# Editing a minibinder against a Bacillaceae thermonuclease family protein

The target is a thermonuclease family protein from Bacillaceae.

Target sequence: MIRDNNVRSVFVTRVIDGDTFAGNLYLLSNEIQFHDQRFRLYGVDTPEHGEAGYNEATEFLRKVIEEKVVFAHIAGKDSFGRWLVHVHTEHSERSINDNLLLRGLAVPYEG

Starting binder: HISKENLYRLYLRMLEEAKNEKLREIYEEGEKKGVEAEVRVIDPDSGELQVYRMPFKELVAMMRRAYKEMEQ

The predicted pose of the binder on its target:
């Protein structure tokens, strides 16, 4: 099925923290994968290690996406080589980016 | 290893996707940064699923060569 613009499936191999994860990027109906790619959730900022809320944001993201296929709309790439993404799971109309904000696990961020 | 027919087919599909600027950036970045690619194709001779891993720029070079040969 033809997907809207820049949306790609990603198999999430590891959640790094509440707004960052690693995974395999699926291309050409999964006939090609880019391995060991890094992704950052666009538009949100979660607590850093040692800050209040770090564990809660990280565990929320891990529970929802780790070792699962998610749908990533790629909005760009940052200076650290991470893909900037809006992420949906297959049964959610709201992005994980927005869920983090709505749950008070993240604050808005320009990036 | 990977058949010319599969390489040609994959390249045509990649070119079609690369008409979209954002998708083109993904492919260009993958070629530039030495991304490790996995290729999963059905071998036309055996009918079996075959999986290969190689740097994406190597795969693209193979696809471009197959494209040129089969366009002739």

Every structure and binding outcome here is a computer model's prediction, not a measurement.

## Helix 2 and strand 1

Round 1 makes E29Q + V39K in the binder, and the predicted interface is less stable than that of the starting design, which remains the baseline. On helix 2, E29 forms a salt bridge with target K77, whereas neutral glutamine only grazes that lysine. On strand 1, the new K39 pairs with target E31 and leans against target I32. Losing the K77 bridge may cost more than the new bridge returns, but the two edits cannot be judged separately.

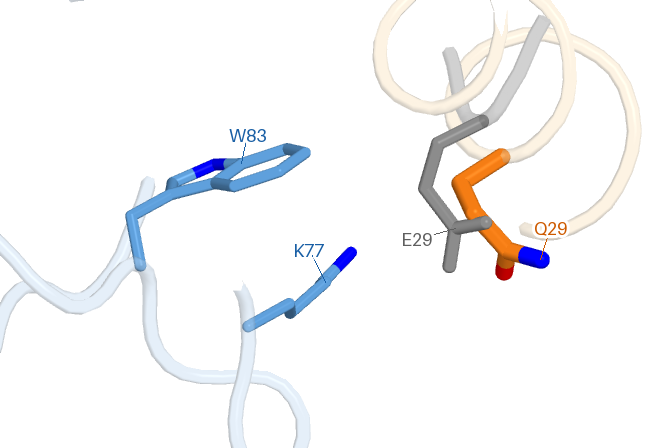
E29Q beside target K77 and W83, with the old side chain in gray, the new one in orange and target residues in blue. Only one of the repeated predictions is pictured each time, with dashes for its possible hydrogen bonds; the text follows the consensus of the predictions, so the two can differ.

In round 2, swap in E36K and the binder is predicted to bind about as well as the baseline, so the edit is not kept. This strand 1 residue makes a backbone-to-backbone hydrogen bond with target H35, which survives the charge reversal. The lysine adds a salt bridge to target D36 with no evident benefit, perhaps because charge pairs exposed to water often contribute little.

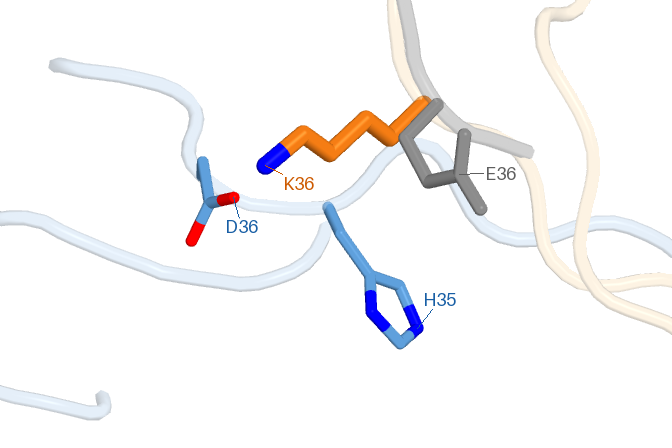
E36K with target H35 and D36.

Round 3 tries E29W + F56L, and predicted binding stays about level, leaving the baseline in place. Tryptophan gives up the salt bridge but spreads against target Q37, K77 and W83. On helix 3, leucine keeps the phenylalanine's contact with target F34, while elsewhere binder E17 loses its bridge to target R8. The broader packing at position 29 may compensate for the missing charge, though F56L could also be shifting the balance.

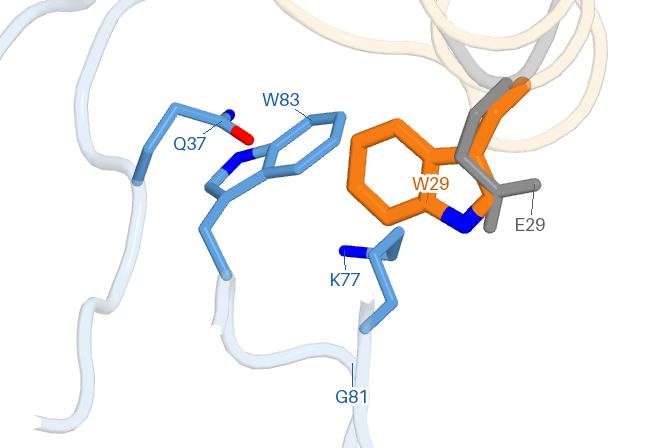
E29W among target Q37, K77, G81 and W83.

Round 4 brings Y27S, and the modelled interface is far less stable, so the edit is dropped. Binder Y27, on helix 2, rests against target L27, which little serine hardly reaches. The effects spread to helix 1, where binder R13 loses its hold on target L28 and E17 parts from target R8. Binder M14, N20 and L23 find new contacts, but these apparently cannot replace a large ring lying against a hydrophobic surface.

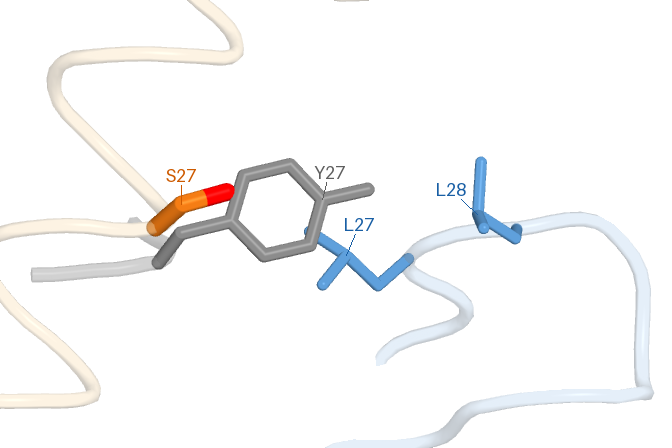
Y27S next to target L27 and L28.

## Around target E31 and K77

With R9Q + L59F in round 5, the model expects a weaker binder, and the baseline stands. R9, on helix 1, forms a salt bridge with target E31, while glutamine makes no lasting contact. On helix 3, phenylalanine touches target I32 just as leucine does. The lost bridge is the more visible explanation, although the bulkier ring may also fit poorly.

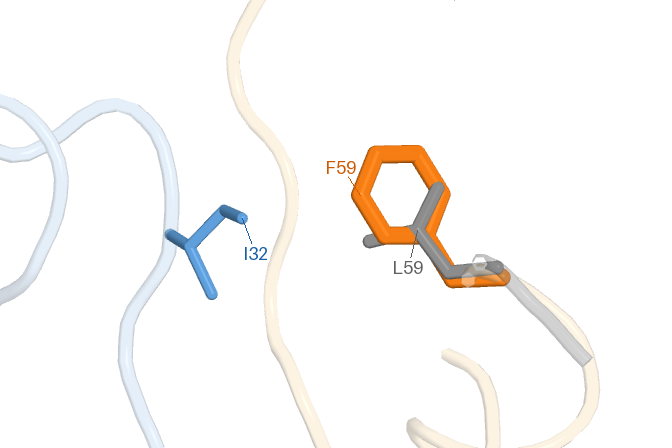
L59F against target I32.

Round 6 tests E29D alone, and predicted binding goes up, making this the new baseline. Aspartate is one methylene shorter than glutamate. It keeps the salt bridge with target K77 and also settles against target W83. A plausible reading is that the shorter, less flexible side chain holds the same charge more snugly. The earlier glutamine makes neither the bridge nor the W83 contact, and tryptophan makes only the latter.

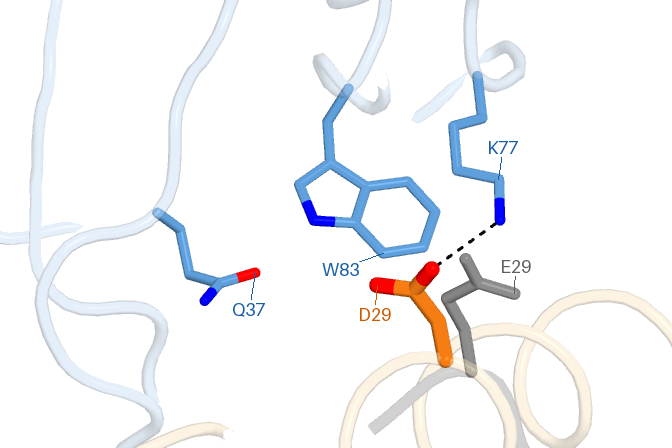
E29D with target Q37, K77 and W83.

Round 7 pairs R9E + E38H, and the computed interface is much less stable, so neither is carried forward. Position 9 again loses its bridge, this time putting a negative charge near acidic target E31. On strand 1, H38 retains the backbone hydrogen bond to target Q33 and still touches target H35, but lacks the glutamate's hydrogen bond to H35 and its packing against Q33. Either edit could be responsible, though both designs without R9 fare worse.

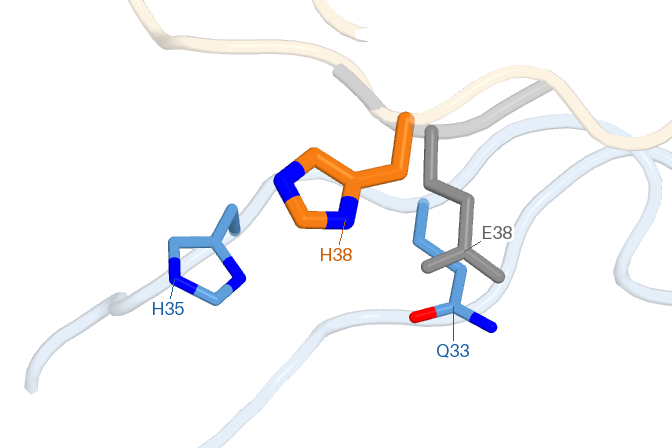
E38H beside target Q33 and H35.

Put in L10Q + A37L for round 8 and the binder is predicted to be far weaker, so the baseline holds. The model cannot place this design on the target with confidence, leaving no new contacts to interpret. In the baseline, L10 on helix 1 lies against target E31, and A37 on strand 1 just brushes target Q33 and F34. A polar glutamine could upset hydrophobic packing, or leucine could crowd a space sized for alanine, but both ideas are guesses.

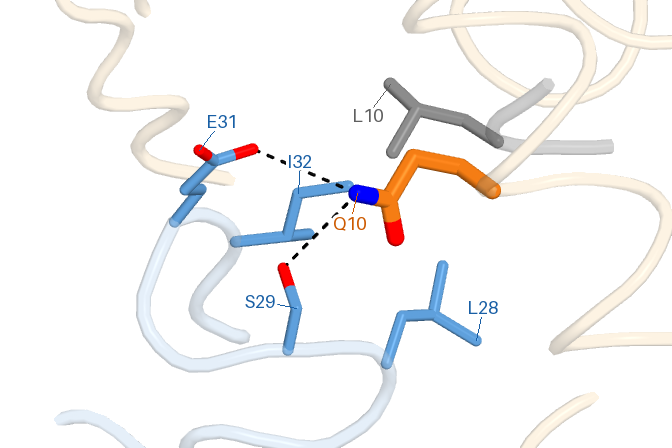
L10Q near target L28, S29, E31 and I32.

## The face toward target R8, L28 and W83

Round 9 introduces E17D + L23M, and predicted binding rises, so both join E29D in the baseline. On helix 1, D17 keeps the glutamate's salt bridge to target R8 and its contact with target L28. On helix 2, M23 stays against target R8 but gives up the leucine's contact with target N5. Binder I26 now also reaches target L25. A shorter acid and a flexible methionine may let the helices seat more closely, though neither edit can claim the gain alone.

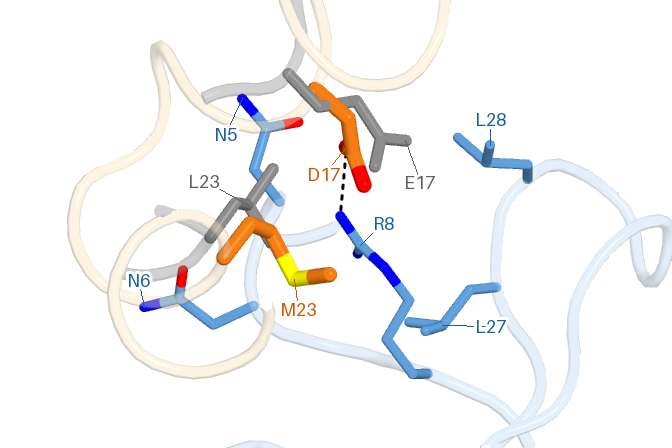
L23M and E17D with target N5, N6, R8, L27 and L28.

After N20D + G30L in round 10, the predicted interface is far less stable, and both are discarded. N20, in the loop between helices 1 and 2, hydrogen-bonds to target N6, a link that aspartate does not keep. On helix 2, leucine replaces a glycine and presses against target F34 and W83. That sounds useful, yet binder D17, E25 and I26 lose contact with target L28, W83 and L25, respectively. The added bulk may be wedging the helix out of position.

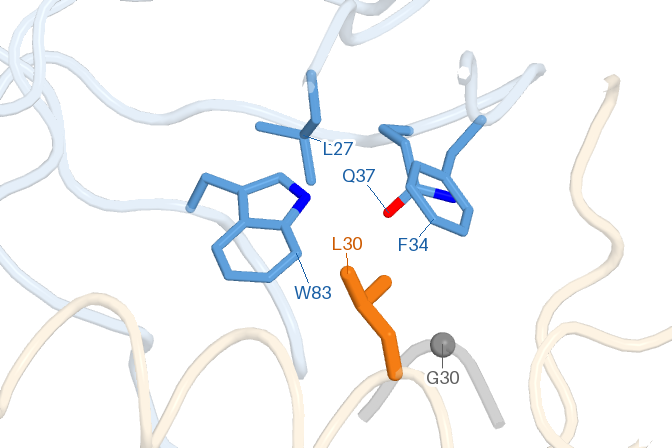
G30L among target L27, F34, Q37 and W83.

Round 11 swaps in N20M + I26V, giving a binder predicted to roughly match the baseline, which is unchanged. Methionine trades the hydrogen bond for packing against target N5 and N6. On helix 2, valine still meets target F34 and W83 but no longer reaches target L25 and I74. These effects may offset each other. The N6 hydrogen bond looks dispensable here, which casts some suspicion on G30L in round 10, although the charge of D20 could matter too.

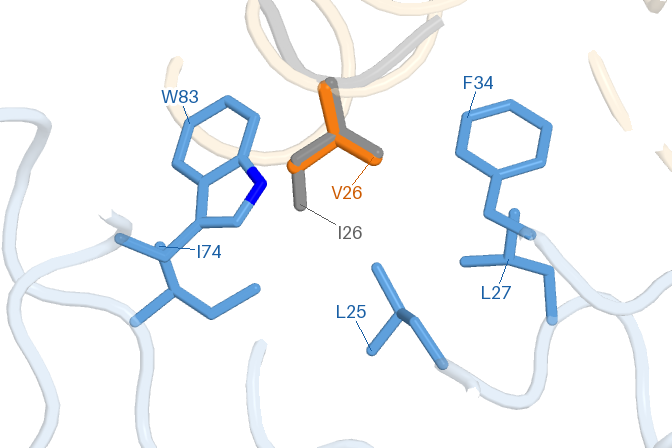
I26V facing target L25, L27, F34, I74 and W83.

Round 12 makes R13M, with no clear movement in predicted binding, and the arginine stays. From helix 1, R13 hydrogen-bonds to target S29 and the backbone of target L28, and forms a salt bridge with target E31. Methionine keeps only the packing against L28, while binder N20, I26 and Y27 pick up contacts nearby. Polar bonds must compete with water, so they may be worth less here than they appear, or the new packing may make up for them.

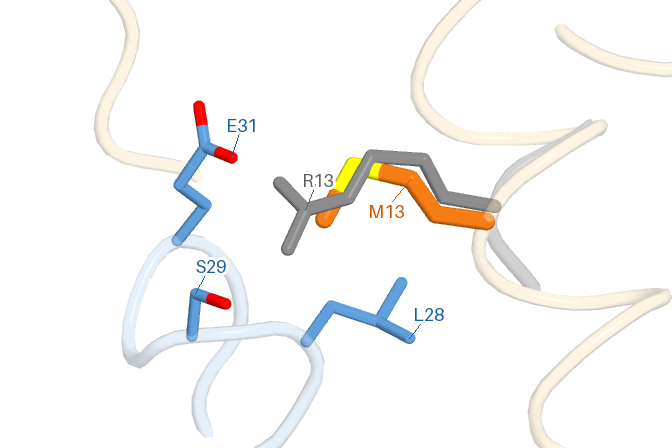
R13M with target L28, S29 and E31.

## Near target F34 and the binder's periphery

Round 13 combines D17E + V35I, and the modelled interface is much less stable, so the baseline keeps D17 and V35. Glutamate makes the same contacts with target R8 and L28, and isoleucine, in the loop before strand 1, still touches target F34. Binder I26 loses target L25, but that also happens in round 11 without a net cost. The contacts do not explain so large a drop. Each edit adds a carbon, so a subtle problem of fit is possible.

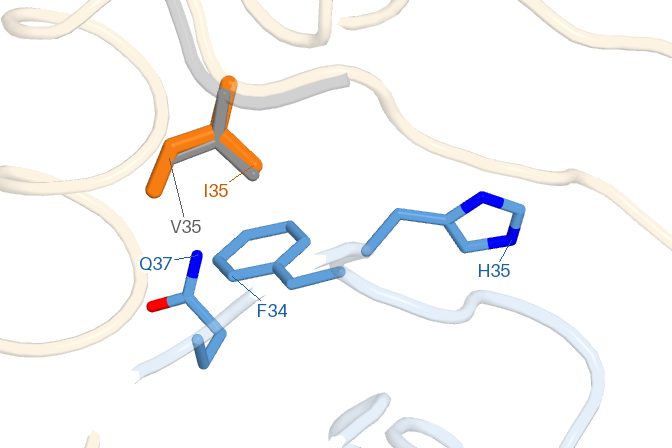
V35I beside target F34, H35 and Q37.

Swap in Y27L for round 14 and the expected result is a far weaker binder, so the tyrosine remains. Although hydrophobic, leucine makes only glancing contact with target L27. Binder M23 and I26 take up contact with that residue, while R13 loses bonds to target L28 and E31, and D17 loses its bridge to target R8. The pattern echoes Y27S, suggesting that tyrosine's size and flat shape help position both helices in a way that hydrophobicity alone cannot.

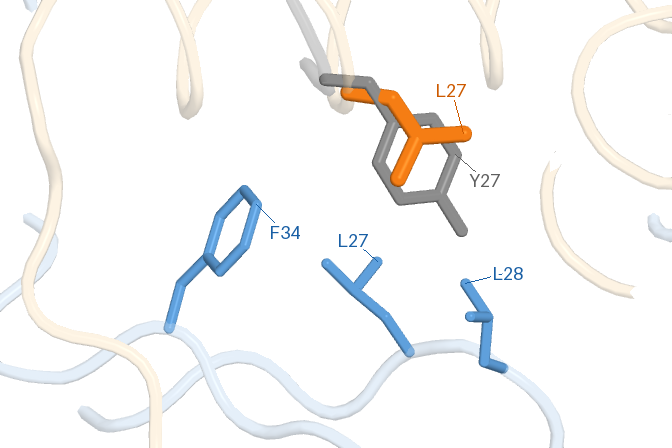
Y27L near target L27, L28 and F34.

Round 15 tries Y67F, which leaves predicted binding about where it is and is not adopted. The edit removes a hydroxyl from helix 3, and neither ring makes sustained contact with the target. A conservative change away from the interface probably has little to disturb.

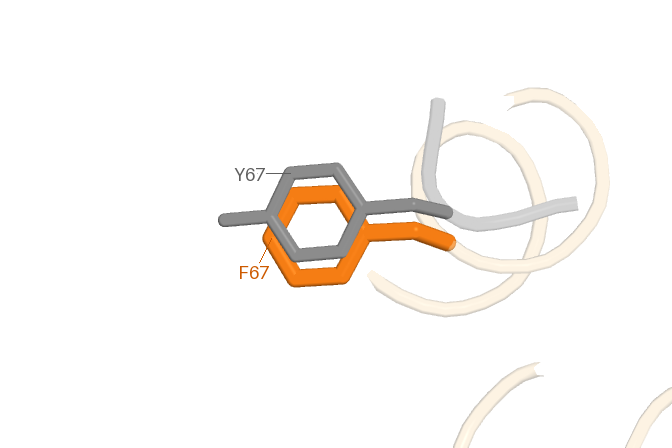
Y67F, with no target residue close enough to be drawn.

With E36I in round 16, the computed interface is about as stable as before, and the baseline carries on. The backbone hydrogen bond to target H35 persists, and neighboring binder A37 gains contact with target F34. Glutamate, lysine and isoleucine all perform similarly, suggesting that this strand position works mainly through its backbone.

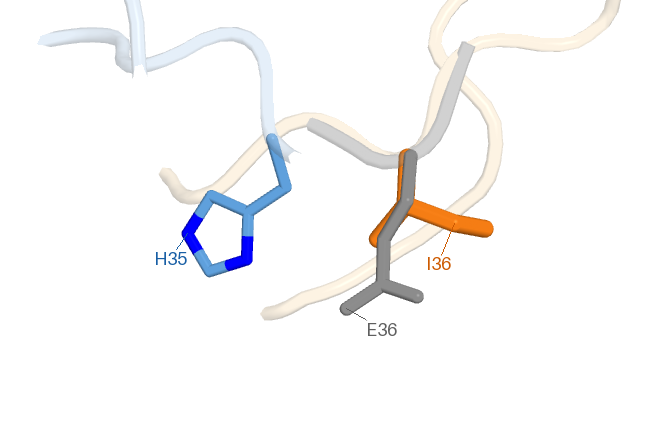
E36I with target H35.

Round 17 puts in H1Q, and the binder is predicted to bind much like the baseline, so the edit is left out. Neither residue engages the target in any consistent way from the binder's N-terminus, which fits the lack of an effect.

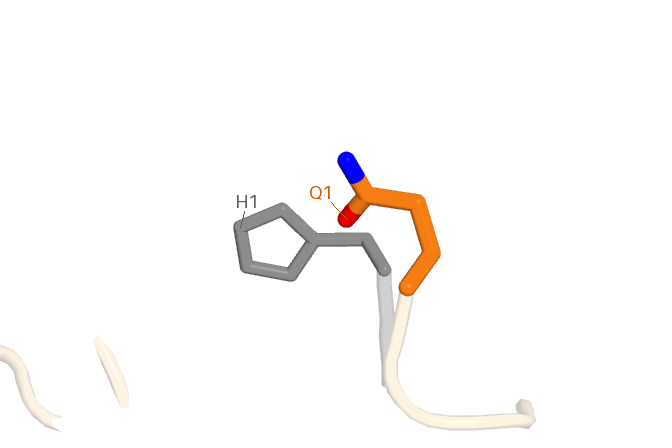
H1Q, with no target residue near enough to be shown.

## The whole interface

The best design is the baseline from round 9, carrying E17D + L23M + E29D. It is predicted to bind far better than the starting design, and its modelled interface is a confident one.

Final binder: HISKENLYRLYLRMLEDAKNEKMREIYEDGEKKGVEAEVRVIDPDSGELQVYRMPFKELVAMMRRAYKEMEQ

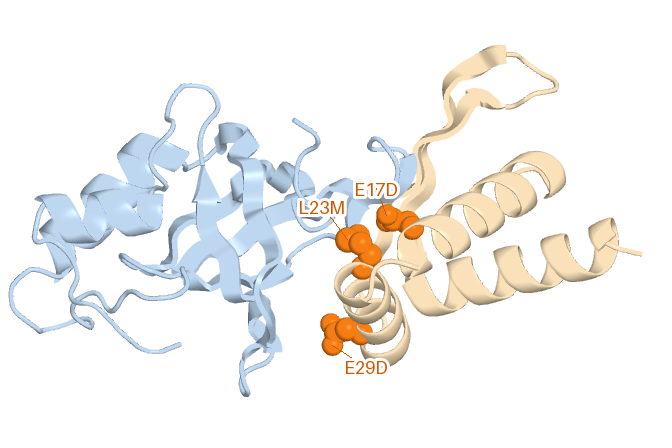
The final complex, with the target in pale blue, the binder in pale orange and the side chains that differ from the start as orange spheres.

The predictions favor a binder that covers the target's hydrophobic surface with closely fitting side chains. The clearest preference is for binder Y27 against target L27, where both smaller replacements cost a great deal. Binder I26, V35 and F56 supply nonpolar contacts around target F34, and L59 meets target I32. Strand 1 adds backbone hydrogen bonds from binder positions 36, 38 and 40 to target H35, Q33 and E31, with considerable side-chain freedom at 36.

Among the charged positions, the predictions favor a short acid at binder 29, beside target K77 and W83, and the combination of D17 and M23 at target R8. Binder R9 opposite target E31 appears worth keeping, while position 13 accepts either arginine or methionine against target L28.

On evidence from paired edits only, the predictions argue against extra bulk at binder G30, V35 and A37, a polar residue at L10, and replacing E38 with histidine. They give little reason to add contacts for their own sake, since neither the extra salt bridge at position 36 nor the design with leucine at 30 improves modelled binding.